The target is bacterial ribose 5-phosphate isomerase B/allose 6-phosphate isomerase.

Target sequence: MKKIAFGCDHVGFILKEEILTHLAQRGIEVLDKGTWSGERTDYPRYASAVAQAVVAGEADGGILICGTGVGISITANKFAGIRAVVCSEPYSAQLSRQHNDTNVLAFGSRVVGLELAKMIVDAWLDAKFEGGRHLARVEAIKAIEMRDD

Starting binder sequence: GISYDEFYKFQIKVEPEFVKNAKTPEEKILAVIEFKKFAKKYAEENGVEVSADLAQEIINRLQKLLQ

Every structure and binding outcome described here is a computational prediction rather than a measurement.

## Mutant 1: V32->I and K64->D

Each mutant is compared with the parent, the best design so far, which begins as the starting binder. Here binder V32, on helix 2, rests against target L116 and M119, while K64, on helix 3, lies against target Y91. Are V32->I and K64->D likely to strengthen binding?

Result: No, they probably weaken it greatly.

No reliable bound structure emerges. Aspartate may be too short and polar to cover the tyrosine ring, but either change could be responsible.

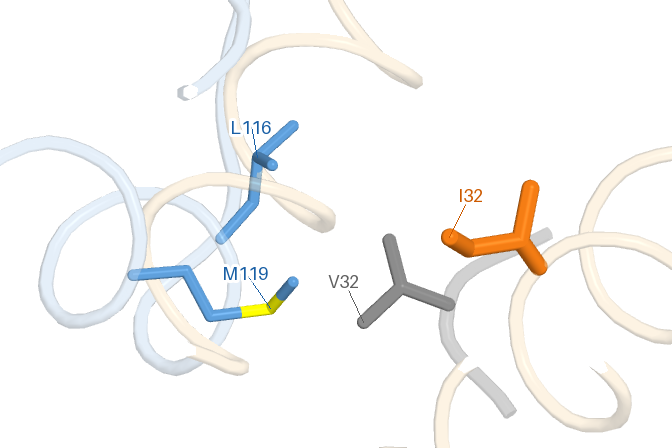
V32->I near target L116 and M119, overlaid on the parent's pose, with the old side chain gray, the new one orange and target residues blue. These views use one predicted model apiece and draw its polar contacts as dashes; the text goes by what most predictions agree on, which may be fewer bonds.

## Mutant 2: D5->E and I12->N

On binder helix 1, D5 forms a salt bridge with target R110, and I12 touches target I14. After D5->E and I12->N, is the binder predicted to bind more or less avidly?

Result: Far less avidly, the prediction suggests.

The binder has no convincing placement. Glutamate preserves the negative charge, so suspicion falls more on the polar asparagine replacing a hydrophobic contact.

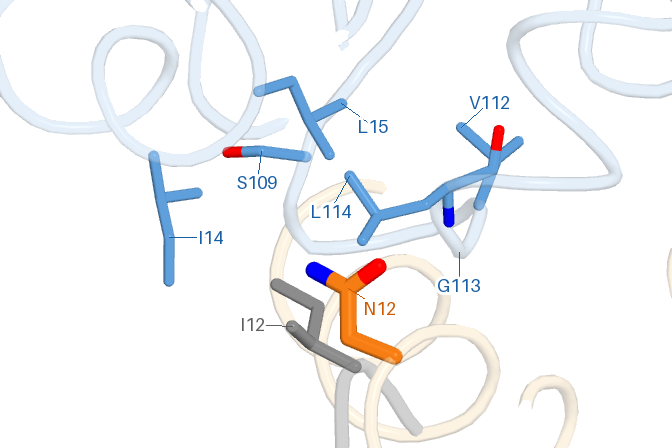
I12->N overlaid on the parent's pose, near target I14, G113 and L114.

## Mutant 3: I12->A and L62->A

Binder I12 meets target I14, and L62, on helix 3, sits against target P90. Do I12->A and L62->A improve or worsen predicted binding?

Result: They are predicted to worsen it sharply.

The complex becomes uncertain. Shortening both side chains plausibly removes nonpolar packing at separate parts of the interface.

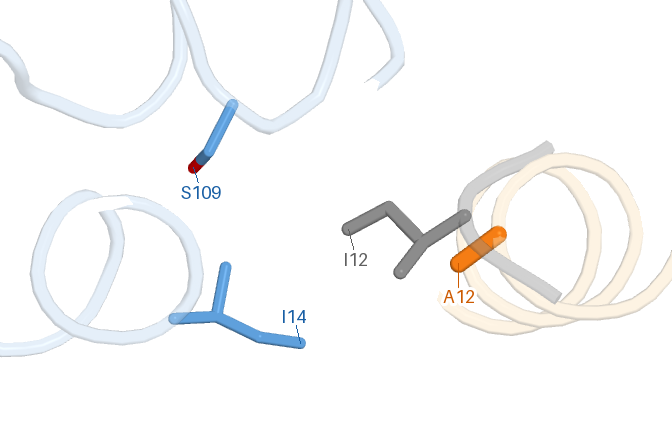
I12->A overlaid on the parent's pose, beside target I14 and S109.

## Mutant 4: I12->K and V19->M

Binder I12 contacts target I14, while V19, further along helix 1, leans on target E115. Is the mutant with I12->K and V19->M a gain, a loss or neutral?

Result: A large predicted loss.

No dependable pose is found. Lysine brings charge to a hydrophobic contact and methionine needs more room than valine; either might disturb the fit.

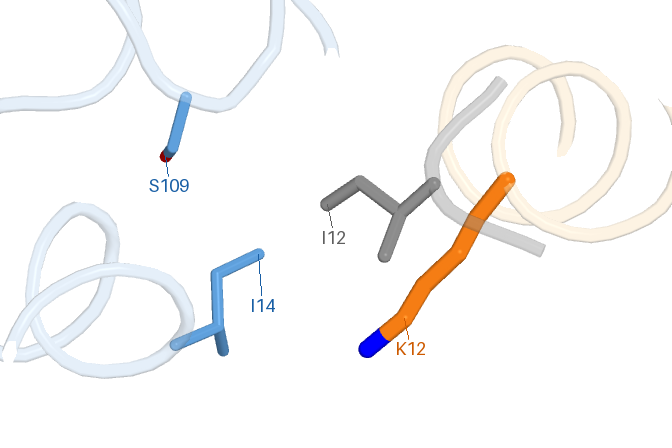
I12->K with target I14 and S109.

## Mutant 5: V19->E and R61->F

Binder V19 touches target E115, and R61, on helix 3, lies across target E89 and Y91. Are V19->E and R61->F likely to strengthen binding?

Result: No, they probably weaken it a great deal.

The binding arrangement is unresolved. Electrostatics could explain this, since one change puts a negative charge beside target E115 and the other removes a positive charge beside target E89.

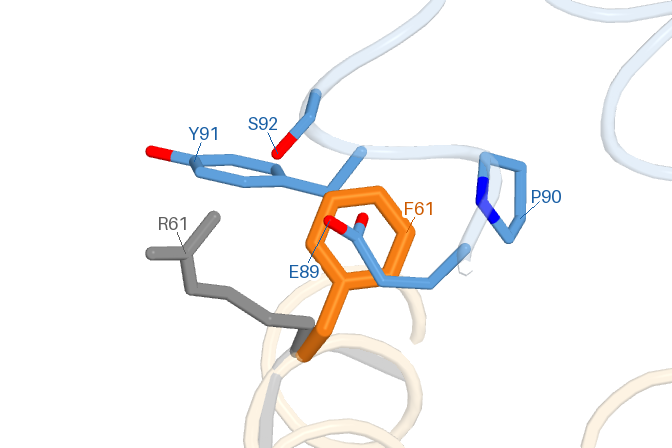
R61->F overlaid on the parent's pose, near target E89, P90, Y91 and S92.

## Mutant 6: E15->N and L62->Y

Binder E15, on helix 1, nestles against target G113 and E115 and hydrogen-bonds to the backbone of target L114, E115 and L116. Binder L62 contacts target P90. After E15->N and L62->Y, is the modelled binding more or less avid?

Result: Much less avid, it seems.

The prediction offers no trustworthy pose. Backbone NH groups at the start of a helix suit a carboxylate, which the shorter, neutral asparagine probably cannot replace. The bulky tyrosine may also interfere.

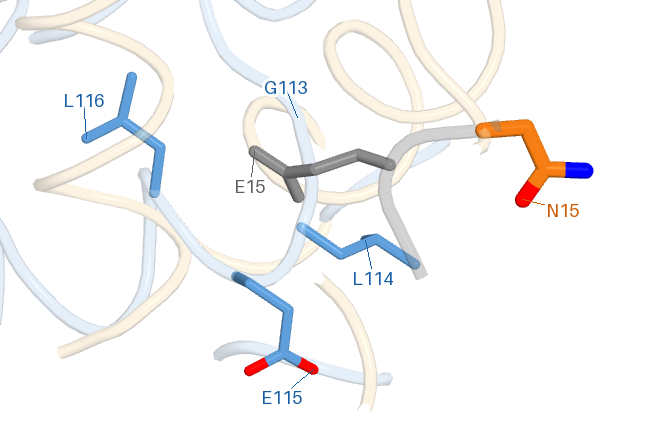
E15->N overlaid on the parent's pose, beside target G113 through L116.

## Mutant 7: L62->I and K64->I

Binder L62 and K64 cover target P90 and Y91, respectively. Do L62->I and K64->I improve or worsen computed binding?

Result: They are expected to worsen it severely.

The binder again lacks a reliable position. Isoleucine branches close to the backbone and may fit this helix poorly, though neither change is tested alone.

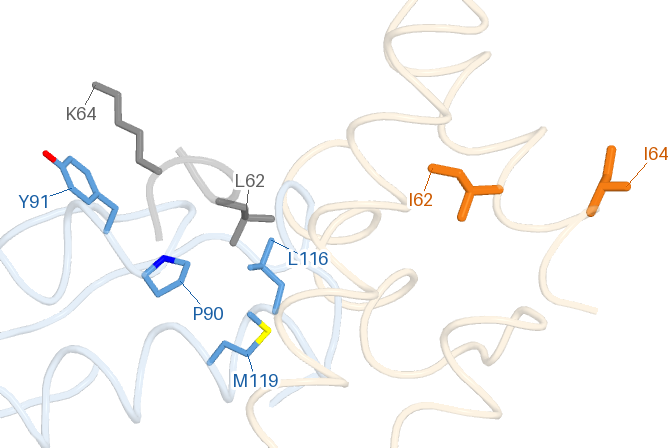
L62->I and K64->I overlaid on the parent's pose, with target P90, Y91, L116 and M119.

## Mutant 8: L54->Q

Binder L54, on helix 3, packs against V111 in a target loop. Is L54->Q a gain, a loss or neutral?

Result: A predicted gain, and this mutant becomes the parent.

Q54 only grazes target V111, while binder I58 gains contact with target L116. Glutamine may let helix 3 settle differently, but the contacts do not clearly explain the benefit.

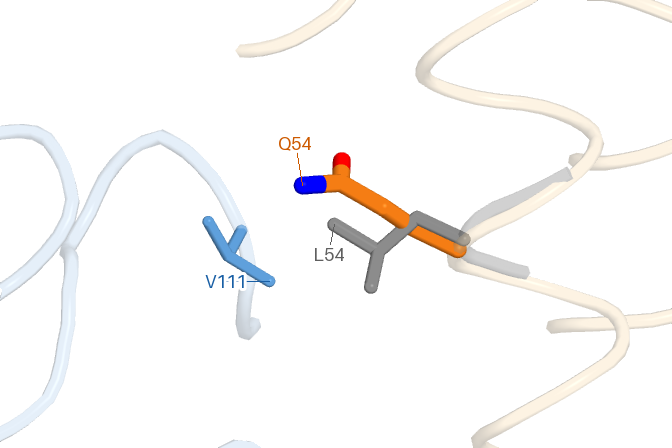
L54->Q beside target V111.

## Mutant 9: E15->Q

Binder E15 hydrogen-bonds to the target backbone from L114 to L116. Is E15->Q likely to strengthen binding?

Result: No, it probably weakens it drastically.

This single change leaves no credible pose. Glutamine is almost the same size as glutamate, but loses the charge and swaps an accepting oxygen for a donating NH2. That strongly suggests the site needs the carboxylate itself.

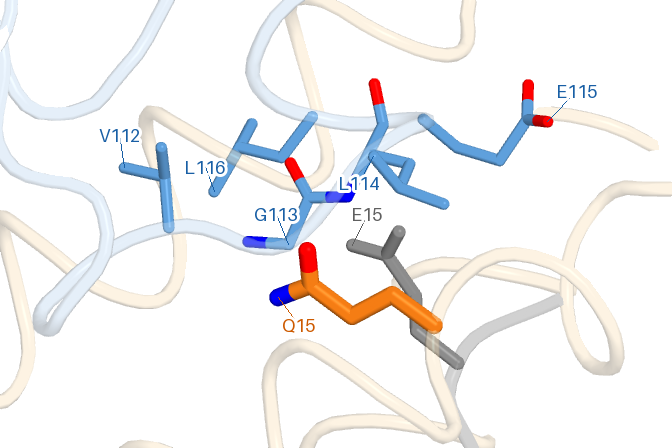
E15->Q overlaid on the parent's pose, near target V112 through L116.

## Mutant 10: D5->E and I12->E

Binder D5 pairs with target R110, and in this parent I12 touches target I14 and G113. After D5->E and I12->E, is the binder expected to hold on more or less avidly?

Result: Far less avidly, it seems.

The complex cannot be placed with confidence. Burying a charge at position 12 is a plausible cause, although D5->E accompanies it.

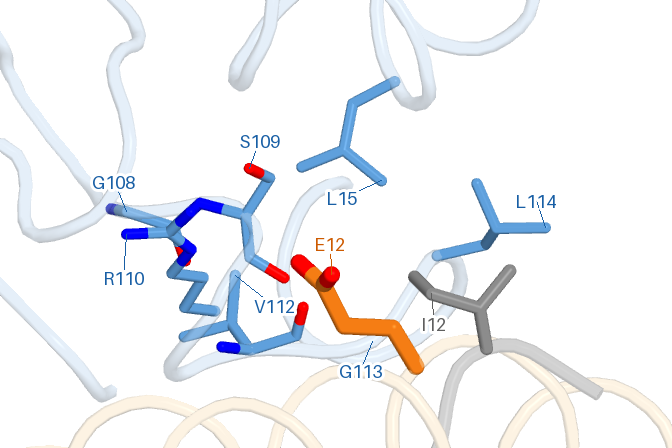
I12->E overlaid on the parent's pose, near target L15, S109, G113 and L114.

## Mutant 11: P25->F and V32->L

On binder helix 2, P25 has no consistent target contact, and V32 touches target L116. Do P25->F and V32->L improve or worsen modelled binding?

Result: They are predicted to improve it, and both enter the parent.

F25 lies against target M119, L32 reaches both L116 and M119, and binder K28 also meets M119. The larger hydrophobic side chains probably cover this patch more fully, though their individual contributions are unknown.

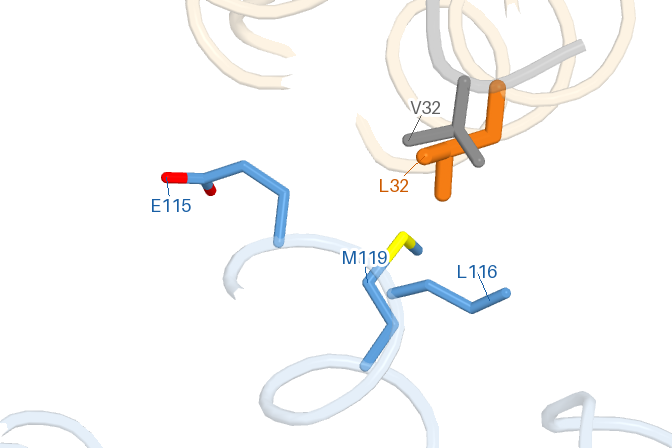
V32->L with target E115, L116 and M119.

## Mutant 12: I12->N

Binder I12 now packs against target I14, G113 and L114. Is I12->N alone a gain, a loss or neutral?

Result: A predicted loss.

The pose survives, but N12 only brushes those residues. Binder Q11 gains contact with target V112 and G113, while binder R61 loses a salt bridge to target E89. With the change isolated, the likely lesson is that this spot prefers a substantial nonpolar side chain, consistent with the earlier mutants here.

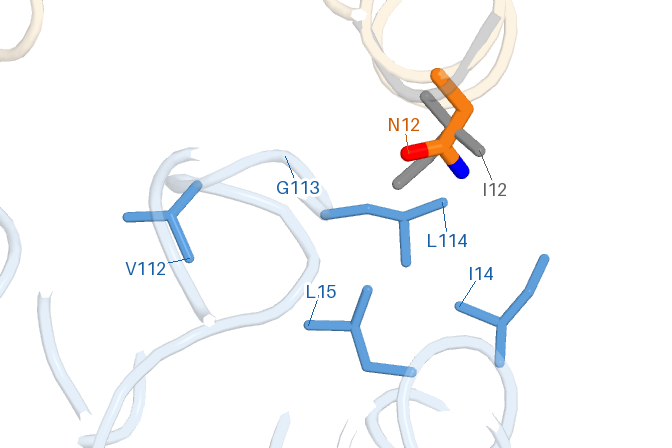
I12->N among target I14, L15, V112, G113 and L114.

## Mutant 13: Q11->K and I29->A

Binder Q11, on helix 1, hydrogen-bonds to the backbone of target R110. Binder I29, on helix 2, rests on target M119. Are Q11->K and I29->A likely to strengthen binding?

Result: No, they probably weaken it greatly.

No convincing complex forms. Lysine places a positive charge near the target arginine, and alanine likely uncovers part of the methionine; either could be costly.

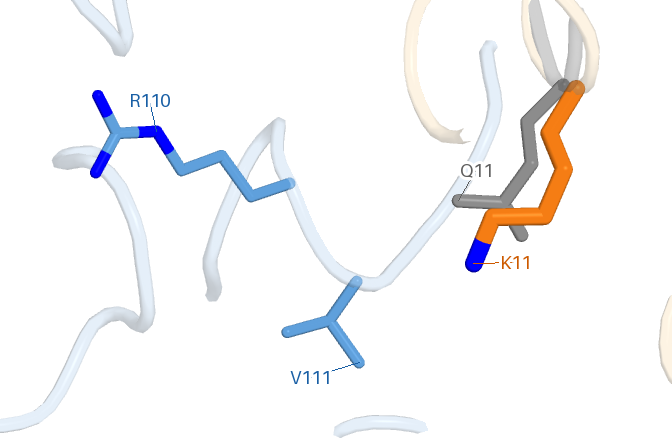
Q11->K overlaid on the parent's pose, beside target R110 and V111.

## Mutant 14: E49->K and K64->L

Binder E49, on helix 3, makes no lasting target contact, while K64 lies against target Y91. After E49->K and K64->L, is the predicted binding more or less avid?

Result: More avid, it seems, and both changes are kept.

K49 still has no steady partner, and L64 keeps the Y91 contact. Leucine suits a helix and may cover the ring better than lysine. Isoleucine fared poorly here, but it branches differently and came with L62->I. An indirect benefit from K49 remains possible.

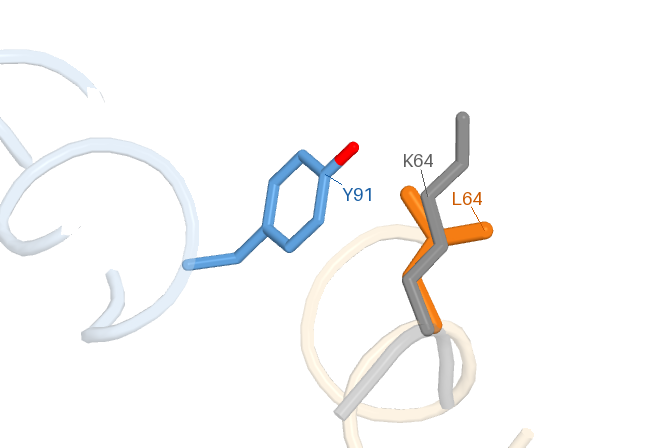
K64->L beside target Y91.

## Mutant 15: Q11->K and K36->Q

Binder Q11 hydrogen-bonds to the backbone of target R110, and K36, on helix 2, to that of target V111. Do Q11->K and K36->Q improve or worsen computed binding?

Result: They are predicted to worsen it substantially.

K11 bonds to the backbone of both residues, while Q36 loses its bond and only skims target L116. Binder D5 gains a salt bridge to target R110, and binder Y8 reaches target I14 and S109. These additions evidently do not compensate. Losing the K36 bond may matter, but Q11->K is also suspect, since mutant 13 carries it too.

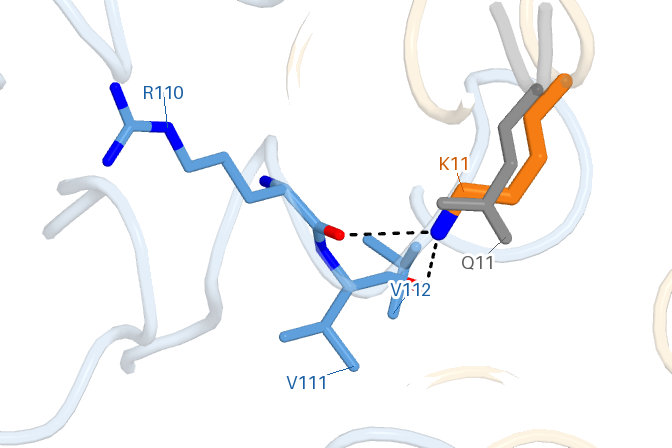
Q11->K near target R110, V111 and V112.

## Mutant 16: D5->E and A39->Y

In this parent, binder D5 only grazes target R110, and A39, on helix 2, has no regular target contact. Is the mutant with D5->E and A39->Y a gain, a loss or neutral?

Result: A predicted gain, and it becomes the parent.

E5 has no steady contact, and Y39 lightly touches target R110. Binder Q11 moves its backbone hydrogen bond from target R110 to V111 and settles against V112 and G113. A better fit along this loop may be the benefit, though neither change can claim it alone. Since E5 is tolerated here, mutants 2 and 10 more likely suffered from losing I12.

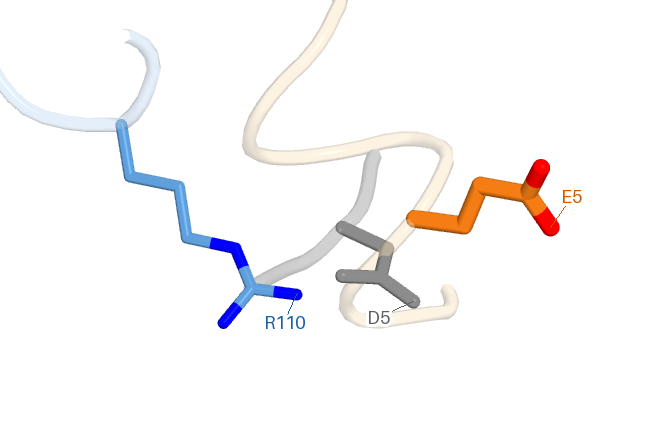
D5->E with target R110.

## Mutant 17: F25->Y and L65->V

Binder F25 sits on target M119, and L65, on helix 3, spans target P90 and Y91. Are F25->Y and L65->V likely to strengthen binding?

Result: No, they are probably neutral, and the parent stays.

Y25 keeps the M119 contact, presumably through its similar ring. V65 touches only Y91, and binder R61 loses contact with Y91. The thinner packing has little apparent cost, unless the two changes offset each other.

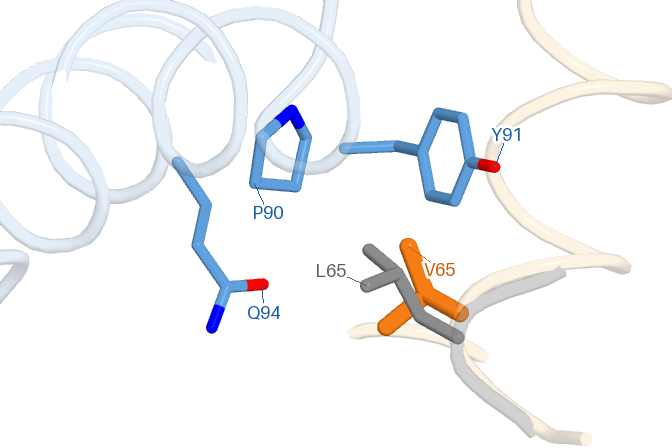
L65->V near target P90, Y91 and Q94.

## Mutant 18: V19->Q and L64->K

Binder V19 contacts target E115, and L64 contacts target Y91. After V19->Q and L64->K, is the binder predicted to bind more or less avidly?

Result: Much less avidly, the prediction suggests.

Both new residues keep the same partners, so the contacts do not explain the drop. The result fits a preference for leucine over lysine at 64, but every mutant replacing V19 has also fared badly.

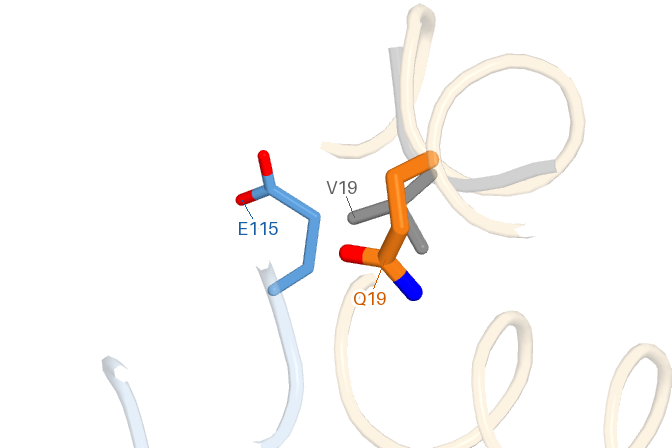
V19->Q beside target E115.

## Mutant 19: Y8->E and E15->R

Binder Y8, on helix 1, lies against target R110, and E15 bonds to the target backbone from L114 to L116. Do Y8->E and E15->R improve or worsen predicted binding?

Result: They are expected to worsen it severely.

No reliable pose remains. Arginine cannot accept hydrogen bonds as the carboxylate does, a likely cause given mutant 9. Losing the Y8 ring may add to the damage.

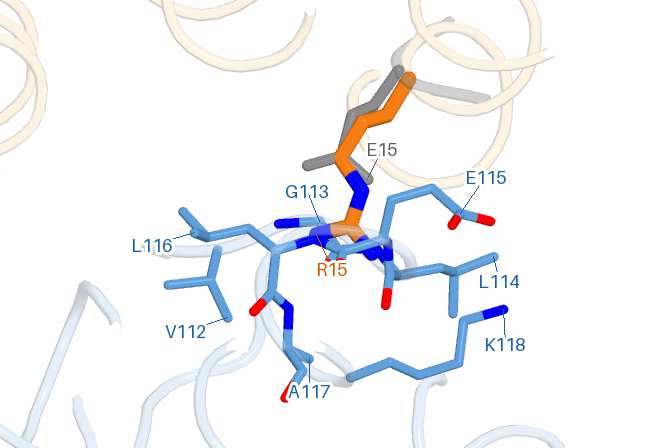
E15->R overlaid on the parent's pose, near target V112 through K118.

## What this target wants

The best design is mutant 16, which carries D5->E, P25->F, V32->L, A39->Y, E49->K, L54->Q and K64->L. It is predicted to bind far better than the starting binder, with a confidently modelled interface.

Final binder sequence: GISYEEFYKFQIKVEPEFVKNAKTFEEKILALIEFKKFYKKYAEENGVKVSADQAQEIINRLQLLLQ

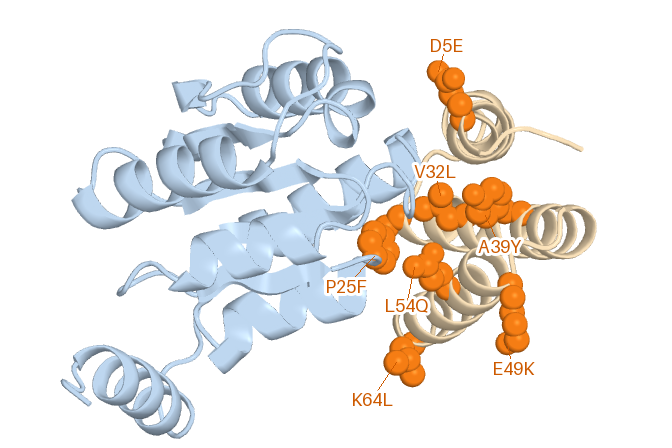
The final complex, with the target pale blue, the binder pale orange and side chains that differ from the start shown as orange spheres.

The predictions most clearly favor two residues on binder helix 1: glutamate at 15, bonding to the backbone of target L114 through L116, and hydrophobic isoleucine at 12, against target I14 and L114. Even a close neutral substitute at 15 is disfavored, as are small, polar or charged residues at 12.

They also favor generous nonpolar coverage of target L116 and M119, supplied by binder F25, I29 and L32, with tyrosine apparently acceptable at 25. Target P90 and Y91 seem to suit leucines at binder 62, 64 and 65, with some latitude at 65. Binder R61 complements target E89 with a salt bridge and hydrogen-bonds to target S92.

At the target loop around V111, the favored design uses binder Q11 and K36 for backbone hydrogen bonds, Y8 against R110, and glutamine rather than leucine at 54. The predictions argue for caution with lysine at 11 and with replacing V19, K36, R61 or L62, although that evidence comes entirely from paired changes. A salt bridge from binder position 5 to target R110 appears dispensable.